A nanobody against 8-oxo-dGTP diphosphatase, mutation by mutation

A leucine on a surface strand, with a lysine-bearing helix beside it, marked the middle of this site on 8-oxo-dGTP diphosphatase from Flavobacteriaceae. The binder was a nanobody. Every structure and every effect on binding described here was computed by a predictive model, and none was measured.

Target sequence: MINVVCGIIYKGDRIFIARRKAGKSMAGKWEFPGGKVERGESEEMALKRELLEELGMLVTVKNKLGSNVHAYKDFKINLVAYKCDFVNASFKLTDHDRFEWVTPKELLNYDLTAADIPLVELFV

Starting nanobody: QVQLQESGGGSVQAGGSLRLSCVASGSGGTVLSVDWYRQAPGKQRELVAGITNSGDTSYGDFVKGRFTISRDNAKNTVYLQMDSLKPEDTAVYYCAAVFLFPGEPLKRYWGHGTQVTVSS

Here is the predicted structure of the unmutated complex.
């Protein structure tokens, strides 16, 4: 089972989501950004590292909101969500081709990845 | 160029206090945040505390109110006040800062670390 973190990133009353770019698995799906927890780092450290690497984004990591175990065909992930506050970003995207700041109500209009859908219950 | 200088580490008895300092400088850049991380032998590096240029703070769960991060803008210095220290707090403490340089992607810069040792 793979440990993965993601950020529920607030700017005011809006939450950040990003669309996976072509050539990636689940291309065109929207997600709460994050990535794998690597050896030698905590979940919070991994999240801050991944957001900076993937989006050029600086956040303050707040509290853990919860987790969801999601099964893919050949493996499972433990997806852990953290509440984050947005600080600044260069928005240098590497794995995504679009992003939006959306209200919780607007999330229902976006095609989120299957792993991320259960996370919405943790903060709506 | 960016320079981060930690100070204030040392040895203390359990229950004691230390104050760590981090001076962050970079010509032409603005400090957006300063975080403290720690790493004990055989353990993963973990976030201890962070403070942004707007004063927003965060703390690792293990802190449980024992540590306080603060900033003195006049001195470009971030402090970590560590109270009620336990032997489990023994680690190398690293200052890390994110700078905004006009026209450049955000990057995290690391200090060299300062040793904190807490004796029973």
């Amino acid at each position: 089972m793979i440990n993965v973190v993601c950020g529920i990133i607030y700017k005011g009353d809006r939450i950040f989501i990003a669309r996976r770019k072509a050539g990636k698995s689940m291309a065109g799906k929207w997600e709460f950004p994050g990535g794998k927890v690597e050896r030698g780092e905590s979940e919070e450290m991994a999240l801050k590292r991944e957001l900076l690497e993937e989006l050029g984004m600086l956040v303050t990591v707040k509290n853990k909101l919860g987790s969801n175990v999601h099964a893919y065909k050949d493996f499972k992930i433990n997806l852990v969500a953290y509440k984050c506050d947005f600080v600044n970003a260069s928005f240098k995207l590497t794995d995504h081709d679009r992003f939006e700041w959306v209200t919780p109500k607007e999330l229902l209009n976006y095609d989120l990845t299957a792993a991320d859908i259960p996370l919405v219950e943790l903060f709506v | 160029q960016v320079q981060l200088q930690e100070s204030g580490g040392g040895s203390v008895q359990a229950g004691g206090s230390l104050r760590l300092s981090c001076v962050a400088s970079g010509s032409g850049g603005t400090v957006l945040s300063v975080d403290w991380y720690r790493q004990a032998p055989g353990k993963q590096r973990e976030l201890v505390a962070g403070i942004t240029n707007s004063g927003d703070t965060s703390y690792g769960d293990f802190v449980k109110g024992r540590f306080t991060i603060s900033r003195d803008n006049a001195k470009n210095t971030v402090y970590l006040q560590m109270d009620s220290l336990k032997p489990e707090d023994t680690a190398v403490y690293y200052c890390a800062a994110v700078f905004l340089f006009p026209g450049e992607p955000l990057k995290r810069y690391w200090g060299h670390g300062t040793q904190v040792t807490v004796s029973s």

Numbering runs sequentially along each chain, without an antibody scheme, and mutated positions are always the nanobody's. At the start, the nanobody's framework lay against target G40, E41, S42, E44 and M45, and its D35 formed a salt bridge with target K48. Its three binding loops, CDR1 to CDR3, reached toward target L58, K62 and N88. Each round was built on and compared with the working design, the best one so far.

Round 1 changed L to F at position 32, a CDR1 residue that had packed against target L58 and N88. The mutation was expected to hurt binding badly. The model could no longer place the nanobody reliably, perhaps because a rigid ring did not fit where the branched leucine had.

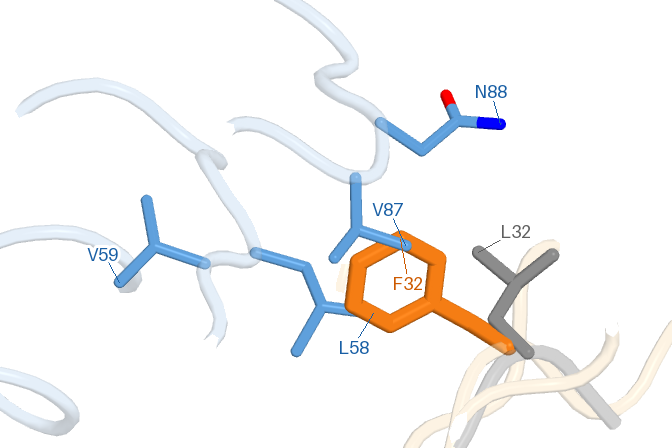
L to F at position 32, overlaid on the earlier pose near target L58, V87 and N88, with the old side chain gray, the new one orange and the target's residues blue. Here and below, any dashes link polar atoms that lie close in one sampled model; the text follows the consensus of the predictions, so the two can differ.

Round 2 combined L to F at position 32, S to D at 33 and P to D at 105. The leucine and serine had both touched target L58, and the CDR3 proline had rested on target K92. The set was expected to hurt greatly. No trustworthy complex emerged, and since the phenylalanine had done that alone, the aspartates could not be judged.

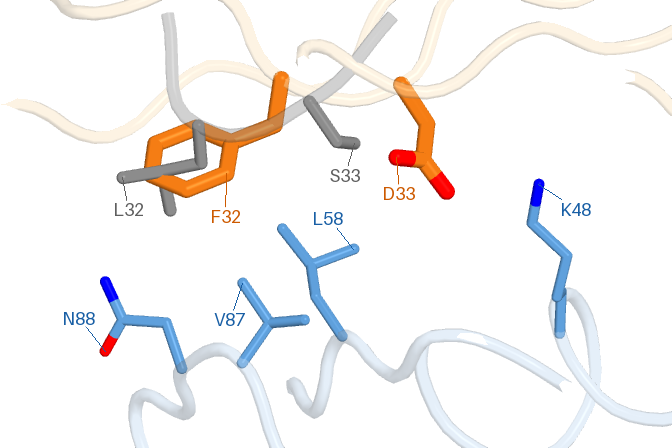
L to F at position 32 and S to D at 33, beside target K48, L58, V87 and N88.

Round 3 changed D to N at position 56 in CDR2. The aspartate had formed a salt bridge with target K62 while lying near the like-charged target D85. This was expected to hurt severely, and the binding mode became uncertain. Asparagine keeps the shape but drops the charge, so attraction to K62 probably mattered more than repulsion from D85.

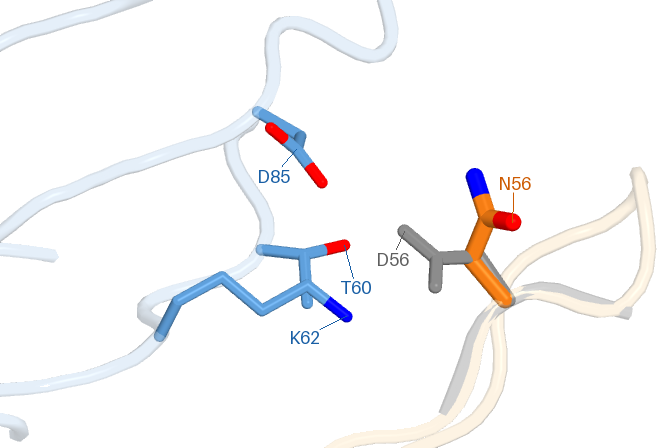
D to N at position 56, overlaid on the earlier pose near target T60, K62 and D85.

In round 4 the mutations were S to D at position 33, D to P at 56 and S to H at 58. These residues had respectively touched target L58, paired with target K62 and grazed target T60 and V61. Together they were expected to hurt badly. No dependable placement was found; losing the salt bridge could explain that, though a charge beside hydrophobic L58 may have contributed.

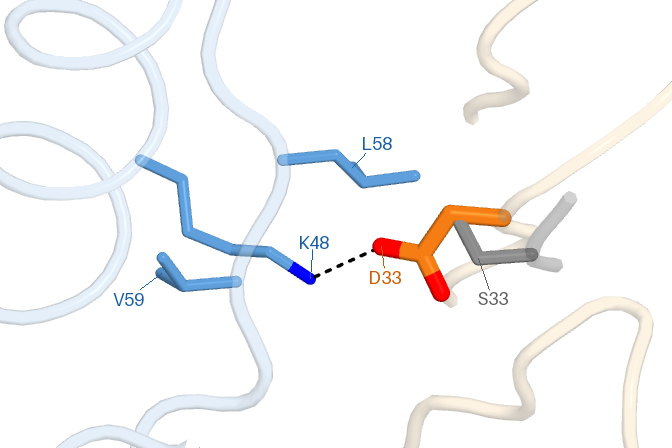
S to D at position 33, near target K48, L58 and V59.

Round 5 brought S to E at position 33, D to S at 56 and L to P at 106. Besides the contacts with target L58 and K62, this involved a CDR3 leucine lying on target N88 and A89. Again the mutations were expected to hurt greatly. The complex was unresolved, plausibly because the charge at 56 was gone or because proline constrained the loop.

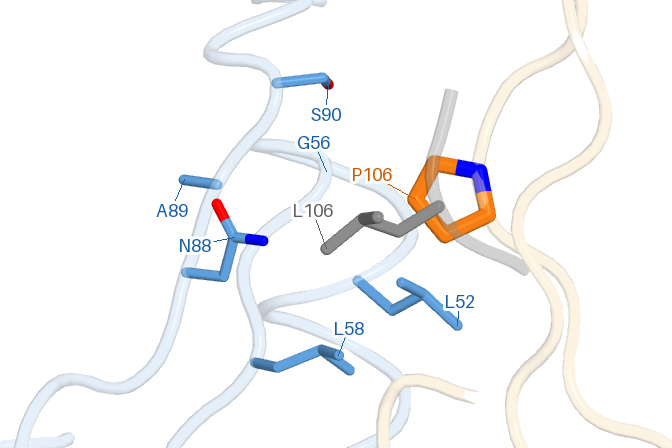
L to P at position 106, near target L58, N88 and A89.

Round 6 changed T to Y at position 57, whose backbone had hydrogen-bonded to target K62. This was expected to help, and it entered the working design. The backbone bond remained, and nanobody D56 gained a hydrogen bond to target T60. The ring itself made no target contact, so it may have acted indirectly by settling CDR2.

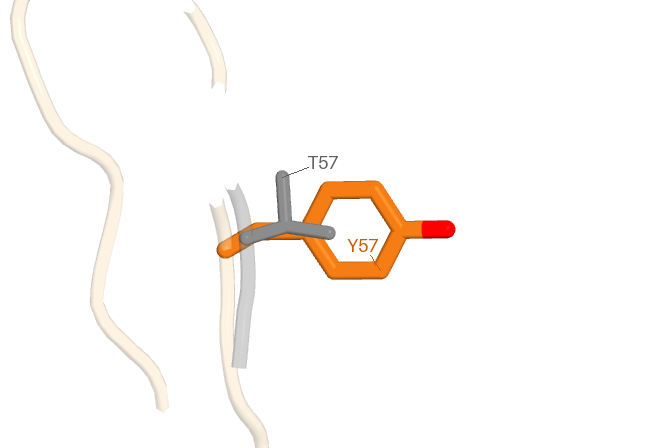
T to Y at position 57, with no target residue close enough to be drawn.

Round 7 changed V to Y at position 98, where the CDR3 valine had touched target L58. It was expected to make little difference and was not kept. The tyrosine spread across target K48, L52 and L58, and nanobody R108 no longer sat near the like-charged K48. However, nanobody L106 lost target A89, so gains and losses may have cancelled.

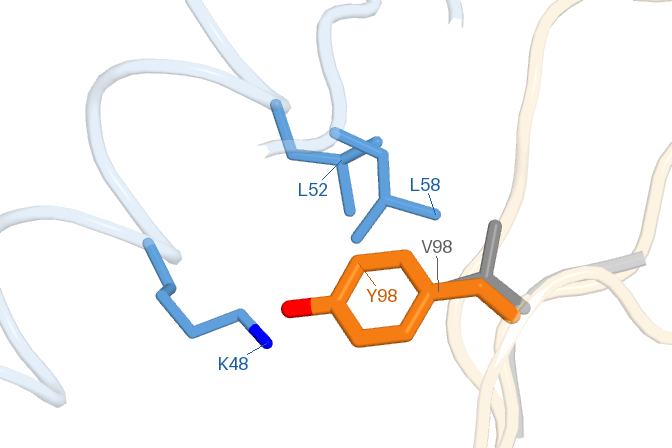
V to Y at position 98, beside target K48, L52 and L58.

Round 8 made D to S at position 56, Y back to T at 57 and L to F at 106. The old residues had engaged target T60 and K62 through CDR2, and target N88 and A89 through CDR3. The combination was expected to hurt heavily. The nanobody docked differently, with positions 56 and 57 detached and F106 on target L108, L112, I117 and V120. Weakening the CDR2 anchor may have let another hydrophobic patch compete.

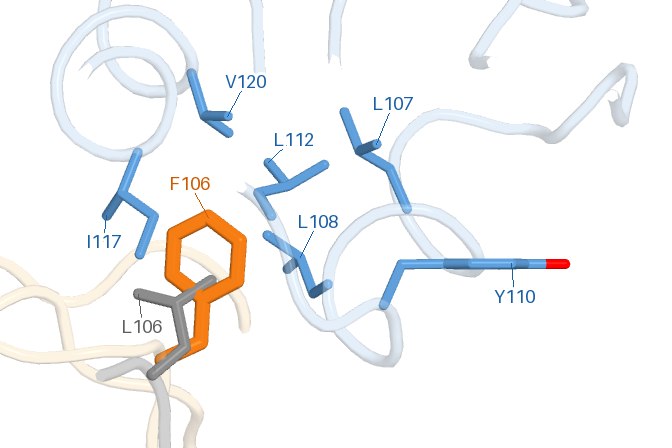
L to F at position 106, with the old nanobody laid onto the new pose near target L108, L112, I117 and V120.

Round 9 made three CDR3 mutations: V to Y at position 98, L to K at 100 and R to M at 108. The valine had touched target L58, the leucine had brushed target N88, and the arginine had lain on target L52 near positively charged target K48. The trio was expected to help and was carried forward. Nanobody Y98 lay on K48 and L58, K100 skimmed target S90, and M108 grazed L52. Removing a positive charge near K48 may have contributed, but no single mutation could be credited, and the tyrosine alone had been neutral.

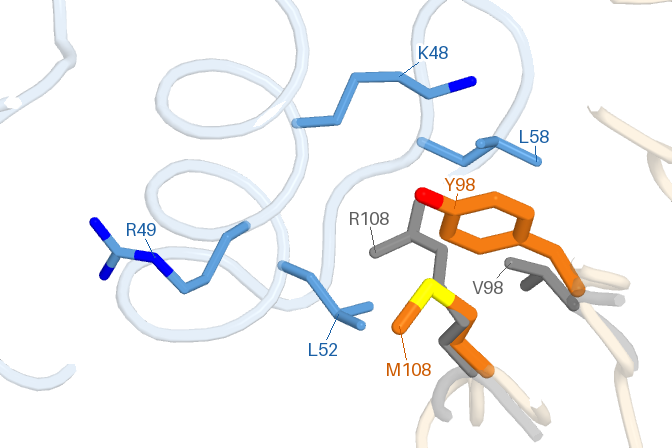
V to Y at position 98 and R to M at 108, beside target K48, R49, L52 and L58.

Round 10 tried G to I at position 28, D to T at 56 and Y back to V at 98. The glycine had made no lasting contact, the aspartate had paired with target K62, and the tyrosine had covered target K48 and L58. This set was expected to hurt. Neither I28 nor T56 of the nanobody held the target, V98 reached only L58, and Y57 lost its backbone bond. New CDR3 contacts with target G56, N88 and A89 apparently did not compensate.

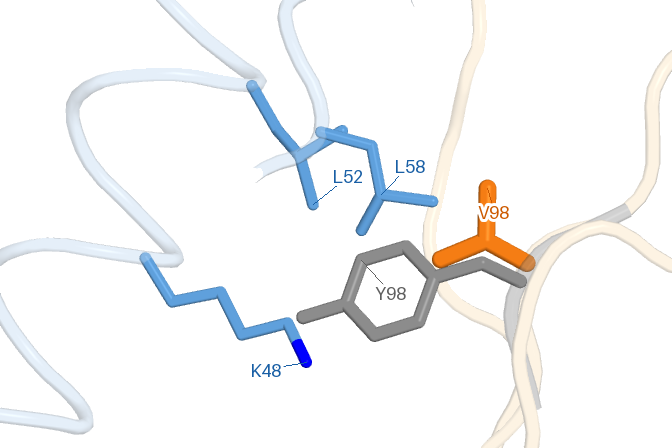
Y to V at position 98, beside target K48, L52 and L58.

Round 11 changed only D to A at position 56, the partner of target K62. It was expected to hurt. Alanine made no stable contact, supporting the inference that this position needed its negative charge.

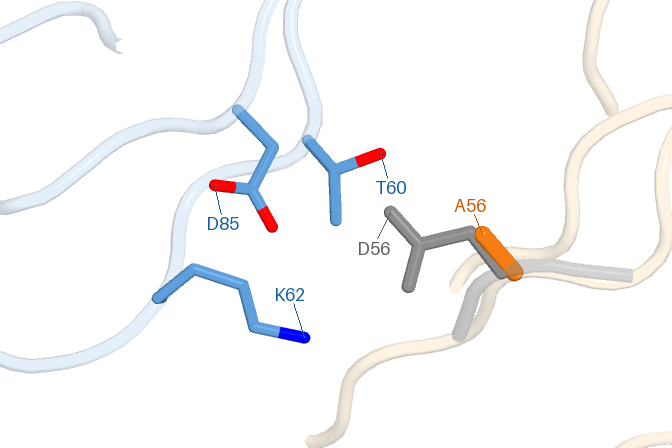
D to A at position 56, near target T60, K62 and D85.

Round 12 joined S to R at position 33, D to N at 56 and Y to F at 57. The serine had touched target L58, and the other two had held target K62. The three were expected to hurt severely. The model settled on no convincing arrangement, as with the asparagine alone, so little was learned about the other mutations.

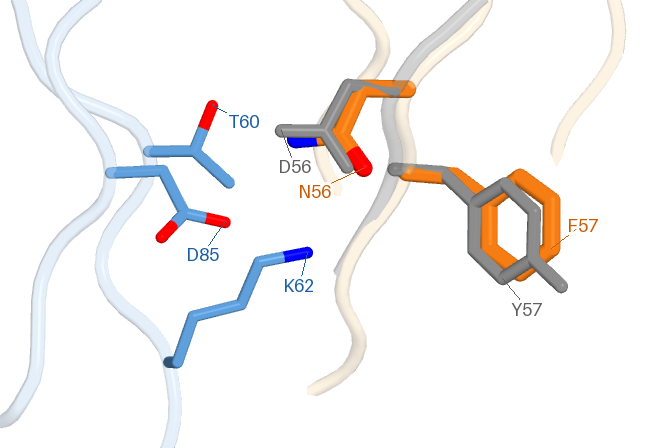
D to N at position 56 and Y to F at 57, overlaid on the earlier pose near target T60, K62 and D85.

Round 13 changed L to Y at position 32, the leucine spanning target L58 and N88. This mutation was expected to hurt. The tyrosine packed against target V87 and N88 and hydrogen-bonded to N88, but it left L58, while nanobody L106 lost N88. As with phenylalanine, a ring seemed to fit poorly here, even with an added hydrogen bond.

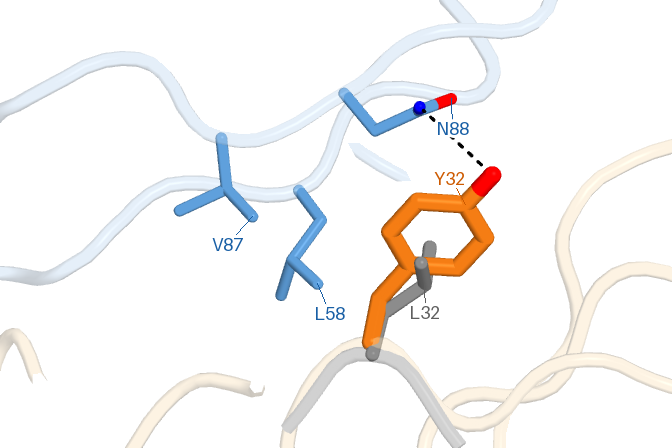
L to Y at position 32, beside target L58, V87 and N88.

Round 14 made L to F at position 32, L to I at 106 and M to T at 108. The first leucine had touched target L58 and N88, the second those two and target M57, and the methionine had grazed target L52. They were expected to hurt badly. No reliable docking resulted, which the phenylalanine alone could probably explain.

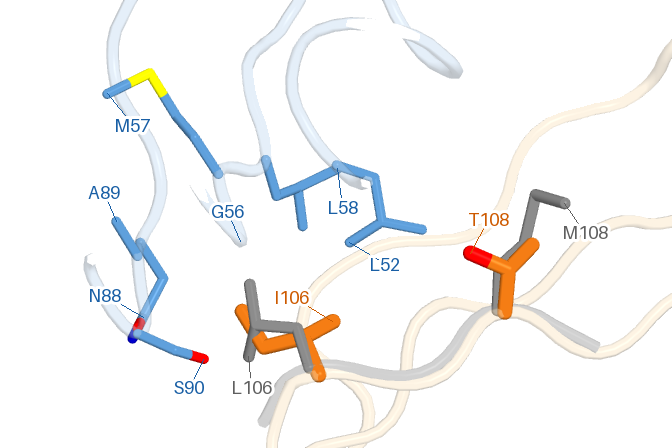
L to I at position 106 and M to T at 108, overlaid on the earlier pose near target L52, M57, L58 and N88.

Round 15 changed G to A at position 29, E to G at 104 and P to R at 105. Only the proline had reached the target, lightly touching its S90 and K92. These mutations were expected to help and joined the working design. Nanobody A29 stayed clear, G104 brushed S90 and R105 brushed K92, which explained little. Elsewhere, nanobody Y98 gained target L52, K100 hydrogen-bonded to target N88, and L106 regained target A89, suggesting that CDR3 had seated better.

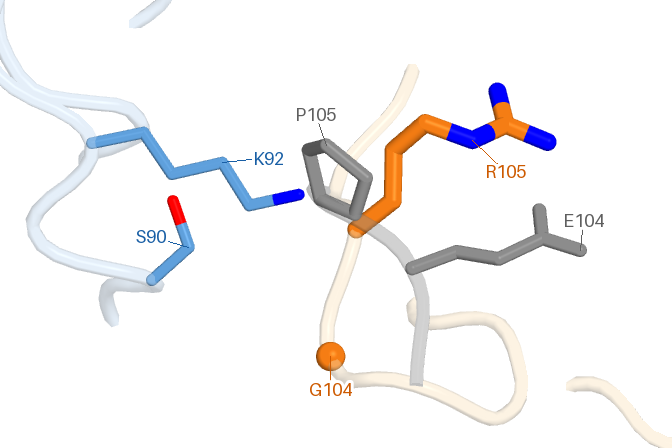
E to G at position 104 and P to R at 105, near target S90 and K92.

Round 16 changed K to R at position 100, G to K at 104 and L to A at 106. The lysine had hydrogen-bonded to target N88, the glycine had skimmed target S90, and the leucine had covered target N88 and A89. The set was expected to hurt greatly. The nanobody's placement became unreliable, possibly through lost packing at 106 or a less flexible loop, though the causes could not be separated.

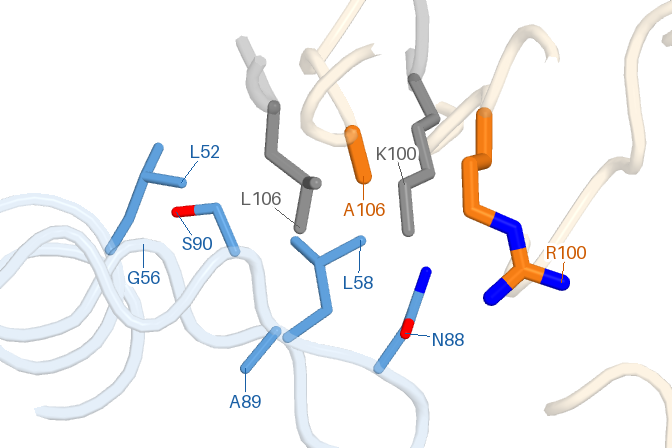
K to R at position 100 and L to A at 106, near target L58, N88, A89 and S90.

The best design overall came from round 15 and carried A29, Y57, Y98, K100, G104, R105 and M108. Its interface was modelled with confidence, and it was predicted to bind far better than the starting nanobody.

Final nanobody: QVQLQESGGGSVQAGGSLRLSCVASGSGATVLSVDWYRQAPGKQRELVAGITNSGDYSYGDFVKGRFTISRDNAKNTVYLQMDSLKPEDTAVYYCAAYFKFPGGRLKMYWGHGTQVTVSS

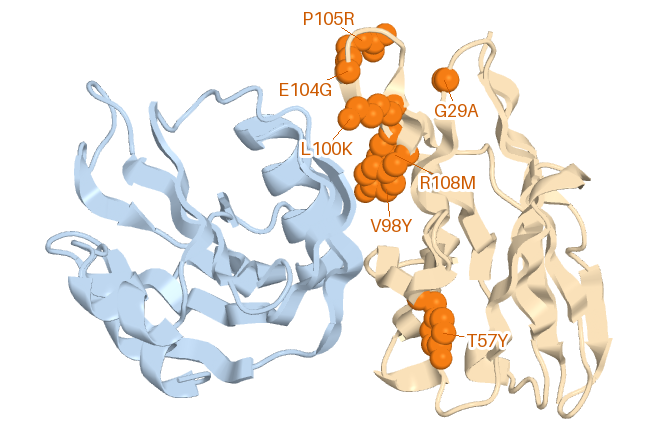
The final complex, with the target pale blue, the nanobody pale orange and the side chains that differ from the start as orange spheres.

The predictions most clearly favored aspartate at nanobody position 56, facing target K62, and leucine at 32, against target L58 and N88. Tyrosine at 57 was favored too, probably for its effect on CDR2. In combination with other mutations, they favored tyrosine at 98 over target K48, L52 and L58, lysine at 100 near target N88, and neutral methionine at 108. Small S33 and hydrophobic L106 on the nanobody looked worth keeping, although neither was varied alone. Nanobody D35 and the framework contacts of Y37, Q44, R45, L47 and W110 were also part of the final interface but went untested. The changes to avoid, as far as the predictions showed, were aromatic rings at position 32 and loss of the negative charge at 56.